Researcher: The binder covers a patch of strands and loops on a cupin type-2 domain-containing protein from Chloroflexota.

The target sequence is MKVFHLPESVKFDQHRPHAEPLHVDKMGRVLLFGLRPGQTVAEHSAPSSPVYIVVLSGKGIFTGGDGIEHVLGPGAMLVINPDESHAIRALEDALTFVAILHGSPWS

The starting antibody Fv is VH: EVQLVESGAEVKKPGASVKVSCKASGYTFTKYGITWVRQAPGQGLEWMGWITSEYNITNYAQRLQGRVTMTTDTSTSTAYMELRSLRSDDTAVYYCARLVPDSDDDDSDWFDPWGQGTLVTVSS VL: DIQMTQSPSSLSASVGDRVTITCRASQSIDNELNWYQQKPGKAPKLLISAASRLQSGVPSRFSGSGSGTDFTLTISSLQPDDFATYYCQQTYDIRFTFGQGTKLEIK

The predicted pose of the binder on its target:
Amino acid sequence: MKVFHLPESVKFDQHRPHAEPLHVDKMGRVLLFGLRPGQTVAEHSAPSSPVYIVVLSGKGIFTGGDGIEHVLGPGAMLVINPDESHAIRALEDALTFVAILHGSPWS
Amino acid sequence: EVQLVESGAEVKKPGASVKVSCKASGYTFTKYGITWVRQAPGQGLEWMGWITSEYNITNYAQRLQGRVTMTTDTSTSTAYMELRSLRSDDTAVYYCARLVPDSDDDDSDWFDPWGQGTLVTVSS
Amino acid sequence: DIQMTQSPSSLSASVGDRVTITCRASQSIDNELNWYQQKPGKAPKLLISAASRLQSGVPSRFSGSGSGTDFTLTISSLQPDDFATYYCQQTYDIRFTFGQGTKLEIK
Repeated sequence: MKVFHLPESVKFDQHRPHAEPLHVDKMGRVLLFGLRPGQTVAEHSAPSSPVYIVVLSGKGIFTGGDGIEHVLGPGAMLVINPDESHAIRALEDALTFVAILHGSPWS
Repeated sequence: EVQLVESGAEVKKPGASVKVSCKASGYTFTKYGITWVRQAPGQGLEWMGWITSEYNITNYAQRLQGRVTMTTDTSTSTAYMELRSLRSDDTAVYYCARLVPDSDDDDSDWFDPWGQGTLVTVSS
Repeated sequence: DIQMTQSPSSLSASVGDRVTITCRASQSIDNELNWYQQKPGKAPKLLISAASRLQSGVPSRFSGSGSGTDFTLTISSLQPDDFATYYCQQTYDIRFTFGQGTKLEIK
């Protein structure tokens, strides 16, 4: 059993979003994202897995396959469908969220 | 044709750092991981770590934790491995390889292709 | 991490001999074991994936067997081209590990 205290585990990078792999195995991965204000996770998709996201702190713009922008903050949860295009941008404060996916990181 | 081409041989002094590049061609770089393996002269293969081609998510061999950093640049389809605080026992050939996922849960992942290897010599 | 132990560390054999190399994992890895061949001055070459799946272009004299903890690479009739070092590798855990290698010398 692994226990994480998520606010204390988050890391940031000066130039790009940081994804910290809290847990990774063949069945799934749990990633803790830290974005400095204005940083973006560029549009992409996860073809073999949904993406389950829980926002922990800050606010960001989350855009799914329909192109509709959602401003989300702490306590928001979203599900991105397999192969659904998505993009994320941190607003004025650092944005932190957990992303959970099925399978290994190269699946 | 899928290829990985590594940067040239390096000679370093103890305490220095080395950064080896690995340029990929012939496939969609962001669809696969990159792994690094080293081999000291006359010794076996030692897995060093892997990096996913997007997000730069990494996992390192425990004995190298804190000394190694792996990165990618998707705009140039290039992976990098930096090893810091070099010691003489870091003298090795450093390989990059593409991490190929198994499409079936019952099969193994594997490394294919491999780069040609980069000799890093650490000498006083 | 999962430890991979190969036997023997080296061996000499004659052309035409049947050669067997073994690999033992410190825990069950199901069938997630690969065999690589490495010739001096060259990168390793994948021979067998998933314990027994022969890769394209690999001679049929090579075969693999086993599951769980005990695995075997067999060369049914040794050829001069088979002079090399052989490595097993587990991919059951995302922290991959290799056996220490078996050097095959042709007598």

Numbering is sequential along each chain. H: and L: mark the binder's heavy and light chains, and target residues have no prefix.

Modeller: Every structure and outcome here is computed, and none is measured. Each step is compared with the parent sequence, the best design so far.

Researcher: Take serine in place of H:Thr52, glutamine in place of H:Tyr55, methionine in place of L:Ile94 and tryptophan in place of L:Phe96. H:Thr52 rests on Pro105, H:Tyr55 on Ala19, Phe33, Val41 and His44, and both light residues on Trp106. Would these mutations strengthen the grip?

Modeller: No, the predicted grip is far weaker, with no reliable pose. Losing the ring at H:55 may leave a hydrophobic patch bare, but any of the mutations could contribute.

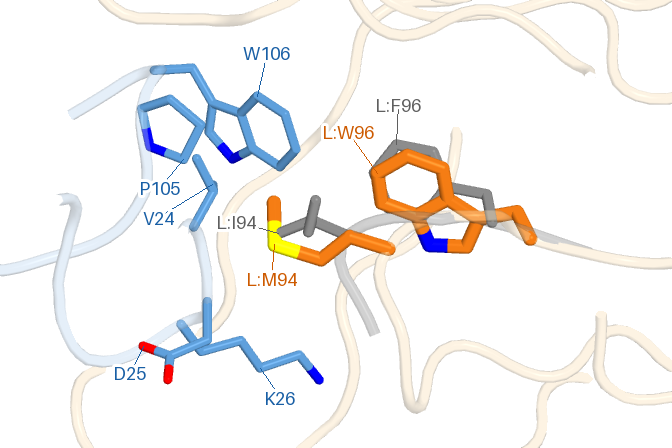
Methionine at L:94 and tryptophan at L:96 near Val24, Lys26 and Trp106, with old side chains gray, new ones orange and target residues blue. In every panel, a dashed line is a polar contact in that particular model; the text counts only contacts that most of the models share.

Researcher: I'm tempted to drop isoleucine in place of H:Leu99 with threonine in place of L:Asp93. The leucine packs against Trp106, while the aspartate has no lasting contact. Would I miss a better binder?

Modeller: Yes, it is predicted to bind better and becomes the parent sequence. H:Ile99 still meets Trp106, L:Thr93 makes no lasting contact, and H:Asp109 loses its salt bridge to Lys26. The contacts don't explain the gain.

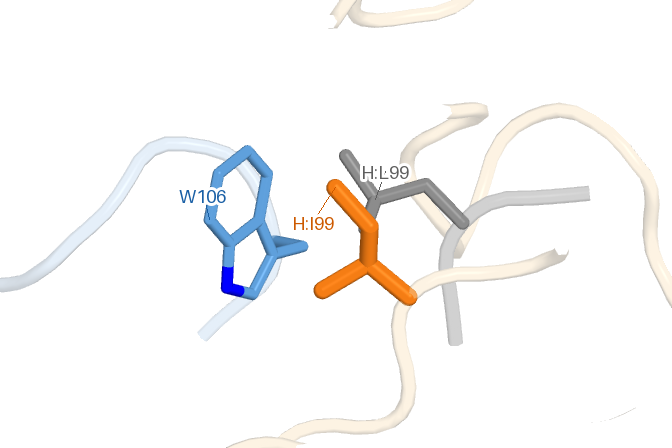
Isoleucine at H:99 beside Trp106.

Researcher: Next come phenylalanine in place of H:Tyr32, lysine in place of H:Ile99, aspartate in place of L:Glu32 and glycine in place of L:Thr91. H:Tyr32 grazes Trp106 and H:Ile99 packs against it, while Lys26 takes a salt bridge from L:Glu32 and a backbone hydrogen bond from L:Thr91. Tell me if this compromises binding.

Modeller: Yes, severely in the prediction, and no dependable pose emerges. A buried charge beside Trp106 could be costly, and the shorter acid may not reach Lys26.

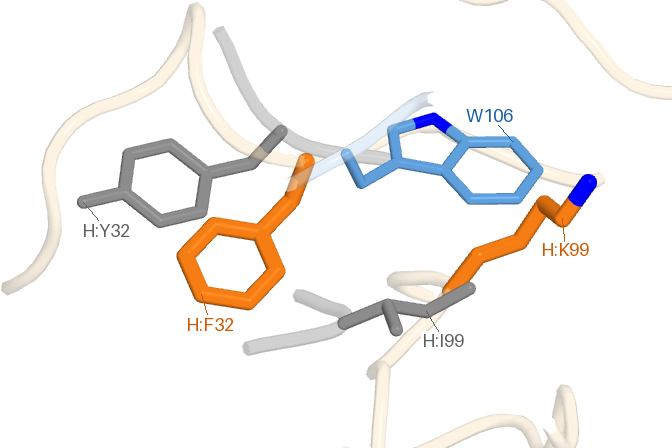
Lysine at H:99 and phenylalanine at H:32 near Trp106.

Researcher: Consider threonine in place of H:Lys31, aspartate in place of H:Gly33, asparagine in place of H:Thr52 and serine in place of L:Glu32. The first two brush Trp106, and the others contact Pro105 and Lys26 respectively. What is the expected outcome?

Modeller: Probably much diminished binding, with the placement uncertain. Polar groups beside Pro105 and Trp106 may be unwelcome, and serine cannot keep the salt bridge.

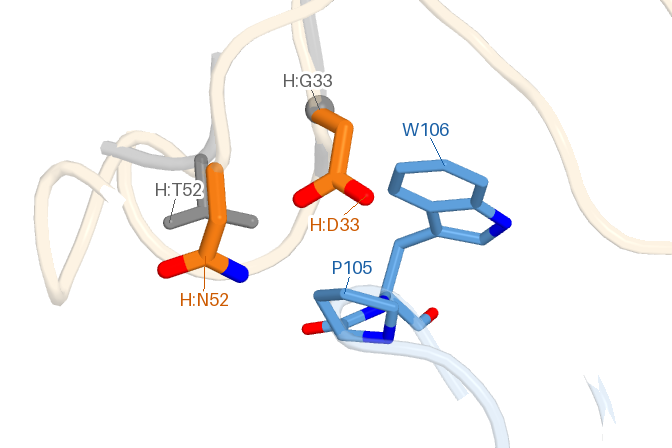
Asparagine at H:52 and aspartate at H:33 near Pro105 and Trp106, overlaid on the parent's pose.

Researcher: Now glutamine in place of H:Glu54, valine in place of H:Pro101, alanine in place of H:Asp109 and alanine in place of L:Tyr92. H:Glu54 grazes His44 and L:Tyr92 grazes Lys26, while H:Pro101 packs against Trp106 and H:Asp109 hydrogen-bonds to it. Would these likely compromise the hold?

Modeller: Unlikely; the predicted hold is about the same, so the parent sequence stays. H:Gln54 lies against His44, H:Val101 and H:Ala109 meet Trp106, and L:Ile94 reaches Pro105. Added packing may offset the lost hydrogen bond.

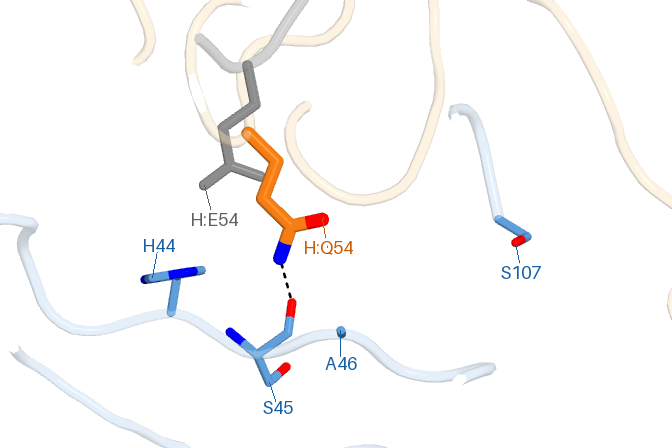
Glutamine at H:54 near His44 and Ser45.

Researcher: Another variant has arginine in place of H:Lys31, methionine in place of H:Tyr32, valine in place of H:Pro101 and alanine in place of L:Tyr92. The proline packs against Trp106, and the rest only skim the target. Does it weaken or strengthen the association?

Modeller: It strengthens the modelled association and becomes the parent sequence. H:Arg31 hydrogen-bonds to the Ser45 backbone and lies against Pro47, H:Met32 has no lasting contact, and H:Val101 keeps Trp106. H:Asp109 regains its salt bridge, though L:Ile94 leaves Lys26. Arginine's reach is a plausible cause, but it isn't isolated.

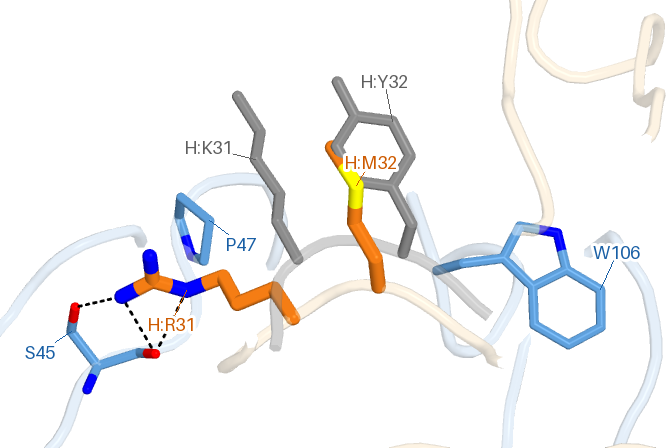
Arginine at H:31 and methionine at H:32 with Ser45, Pro47 and Trp106.

Researcher: Take glutamine in place of H:Glu54, isoleucine in place of H:Val101, asparagine in place of H:Asp107 and tryptophan in place of L:Phe96. H:Glu54 now hydrogen-bonds to His44, H:Asp107 has a backbone hydrogen bond with Lys26, and the others meet Trp106. Would these strengthen the grip?

Modeller: No, predicted binding stays roughly where it is. H:Ile101 and L:Trp96 still cover Trp106 and the backbone bond survives, but H:Gln54 only brushes His44 and H:Asp109's salt bridge goes. Tryptophan at L:96 seems tolerable, so it probably doesn't explain the first step alone.

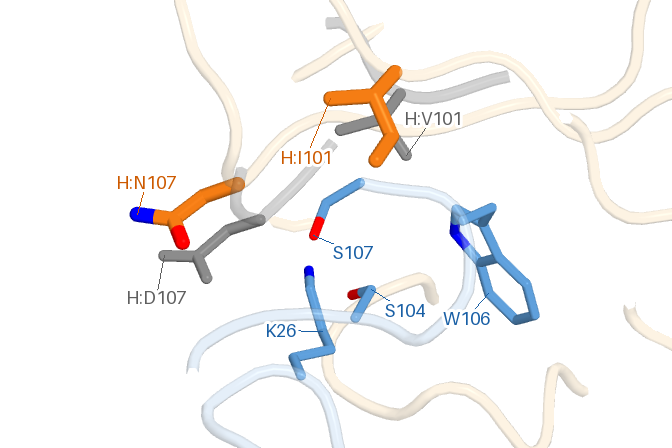
Isoleucine at H:101 and asparagine at H:107 near Lys26, Trp106 and Ser107.

Researcher: I might drop threonine in place of H:Arg31, tyrosine in place of H:Gly33, tyrosine in place of H:Trp50 and methionine in place of H:Thr52. H:Arg31 holds Ser45, H:Gly33 skims Trp106, H:Trp50 spans Val24, Pro105 and Trp106, and H:Thr52 meets Pro105. Would I miss a better binder?

Modeller: No, drop it; predicted binding declines sharply and no trustworthy pose remains. Bulk at H:33 and H:52 may crowd the target's loop, while the arginine's contacts are given up.

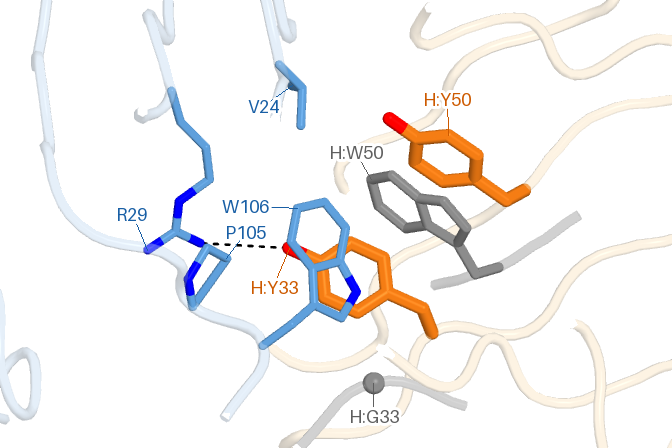
Tyrosines at H:50 and H:33 near Val24, Pro105 and Trp106.

Researcher: Next are asparagine in place of H:Gly33, methionine in place of H:Glu54, arginine in place of L:Thr91 and leucine in place of L:Phe96. The old residues contact Trp106 lightly, His44, Lys26 and Trp106, in that order. Tell me if binding is compromised.

Modeller: No, predicted binding is intact at about the parent's level. H:Asn33 hydrogen-bonds to the Trp106 backbone, H:Met54 lies against His44, and L:Leu96 still meets Trp106. L:Arg91 keeps its bond to Lys26, presumably because that uses the backbone. So H:33 can accept a side chain.

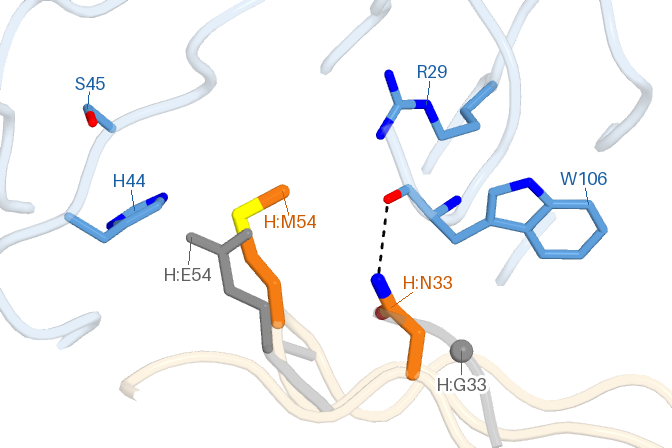
Methionine at H:54 and asparagine at H:33 near His44 and Trp106.

Researcher: Consider aspartate in place of H:Glu54, arginine in place of H:Ile57, aspartate in place of H:Thr58 and glutamate in place of L:Phe96. H:Glu54 bonds to His44, H:Ile57 covers Pro21 and Leu31, H:Thr58 has no lasting contact, and L:Phe96 meets Trp106. What should I expect?

Modeller: Probably far poorer binding, without a credible pose. Charges at H:57 and L:96 would face largely nonpolar surfaces, a likely penalty.

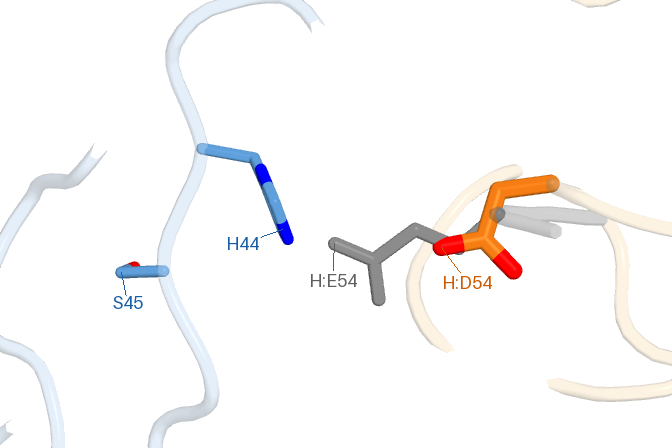
Aspartate at H:54 near His44 and Ser45, overlaid on the parent's pose.

Researcher: Would methionine in place of both H:Trp50 and H:Ile99, which each pack against Trp106, likely compromise the hold?

Modeller: Yes, the predicted hold is far weaker and the pose unresolved. Being hydrophobic seems insufficient, since flexible methionines may not reproduce a broad ring and a branched side chain.

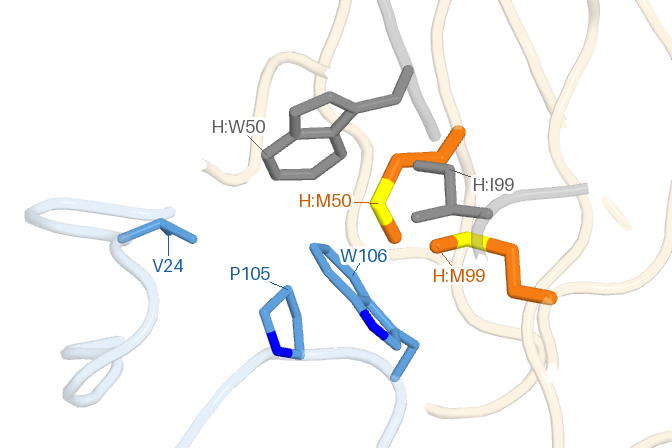
Methionines at H:50 and H:99 near Val24, Pro105 and Trp106.

Researcher: Now glutamate in place of H:Asp107, whose backbone bonds to Lys26, and asparagine in place of H:Ser108, which has no lasting contact. Does this weaken or strengthen the association?

Modeller: Neither, by the prediction. H:Glu107 keeps the backbone bond and H:Asn108 only brushes Lys26, so these side chains appear to matter little.

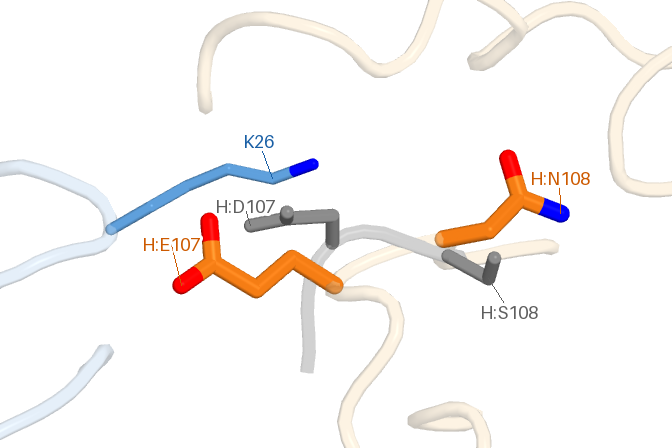
Glutamate at H:107 and asparagine at H:108 near Lys26.

Researcher: Take methionine in place of H:Trp50, asparagine in place of H:Glu54, aspartate in place of H:Ser108 and glutamine in place of L:Glu32. These replace the ring over Val24, Pro105 and Trp106, the bond to His44, an unengaged serine and a salt bridge to Lys26. Would they strengthen the grip?

Modeller: No, the modelled grip weakens greatly. H:Met50 keeps only Trp106, H:Asn54 and H:Asp108 make no lasting contact, and L:Gln32 merely skims Lys26. The losses probably add up.

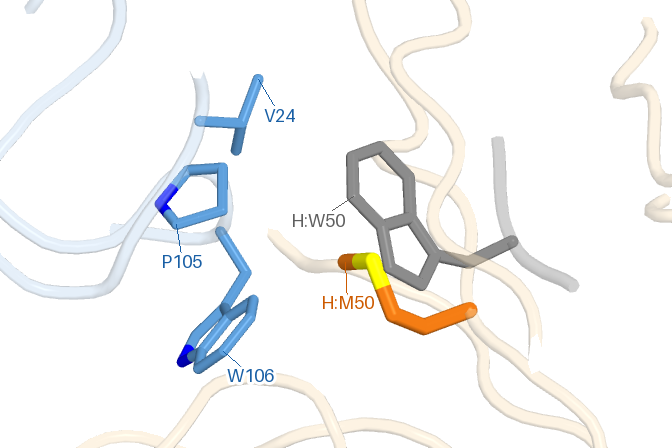
Methionine at H:50 with Val24, Pro105 and Trp106.

Researcher: I could drop valine in place of H:Trp50, phenylalanine in place of H:Thr52, and arginine in place of both H:Glu54 and H:Val101. The old residues cover Pro105, Trp106 and His44 between them. Would I miss a better binder?

Modeller: No, predicted binding falls steeply and no pose is convincing. Valine may leave a cavity, phenylalanine may crowd Pro105, and arginine brings charge beside Trp106.

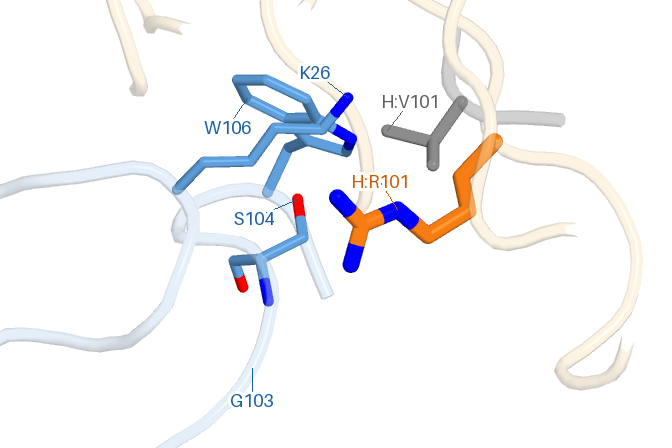
Arginine at H:101 near Lys26, Ser104 and Trp106.

Researcher: Consider histidine in place of H:Met32, leucine in place of H:Glu54, phenylalanine in place of H:Tyr55 and alanine in place of H:Asp109. H:Met32 has no lasting contact, H:Glu54 and H:Tyr55 hydrogen-bond to His44, and H:Asp109 pairs with Lys26. Tell me if this compromises binding.

Modeller: It doesn't; predicted binding strengthens, making this the parent sequence. H:Leu54 lies against His44, and H:Phe55 covers Ala19, Phe33, Val41 and His44. H:Ala109 packs against Trp106, which H:His32 grazes. Nonpolar packing seems to outweigh the lost polar bonds, though no single mutation can be credited.

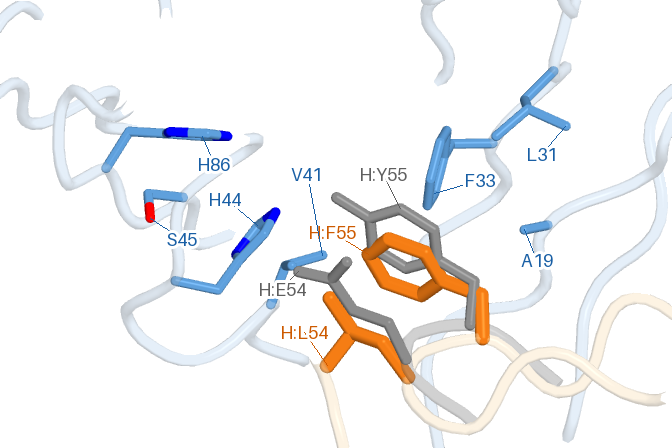
Phenylalanine at H:55 and leucine at H:54 near Ala19, Phe33, Val41 and His44.

Researcher: Which design is best overall?

Modeller: That last one, which is predicted to bind far better than the start, with a confident interface in which H:Arg31 also forms a salt bridge to Asp83. It carries H:Arg31, H:His32, H:Leu54, H:Phe55, H:Ile99, H:Val101, H:Ala109, L:Ala92 and L:Thr93.

Its sequence is VH: EVQLVESGAEVKKPGASVKVSCKASGYTFTRHGITWVRQAPGQGLEWMGWITSLFNITNYAQRLQGRVTMTTDTSTSTAYMELRSLRSDDTAVYYCARIVVDSDDDDSAWFDPWGQGTLVTVSS VL: DIQMTQSPSSLSASVGDRVTITCRASQSIDNELNWYQQKPGKAPKLLISAASRLQSGVPSRFSGSGSGTDFTLTISSLQPDDFATYYCQQTATIRFTFGQGTKLEIK

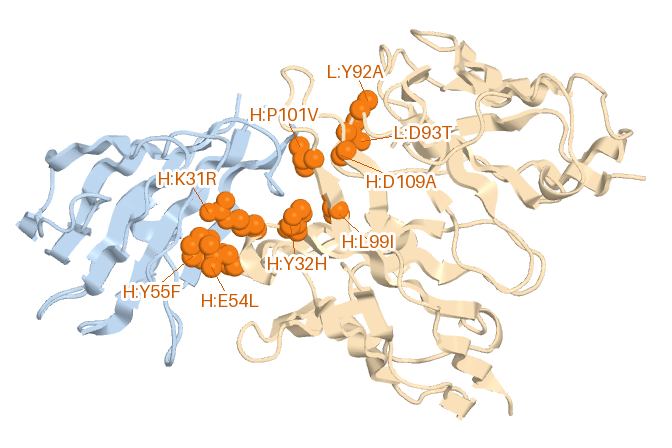
The final complex, with the target pale blue, the binder pale orange and side chains that differ from the start as orange spheres.

Researcher: What does this target want from a binder?

Modeller: The predictions favor a nonpolar enclosure for Pro105 and Trp106: tryptophan at H:50, a compact threonine at H:52, branched residues at H:99, H:101 and L:94, alanine at H:109 and a hydrophobic residue at L:96. The patch around Phe33 and His44 suits an aromatic ring at H:55, flanked by aliphatic residues at H:54 and H:57. Charge fits at the edges, with arginine at H:31 toward Ser45 and Asp83, and glutamate at L:32 toward Lys26.

They argue against putting charges into that enclosure or replacing H:Trp50, H:Thr52 or L:Glu32. Every variant doing so fares far worse, though always with other mutations alongside, so each individual warning remains an inference.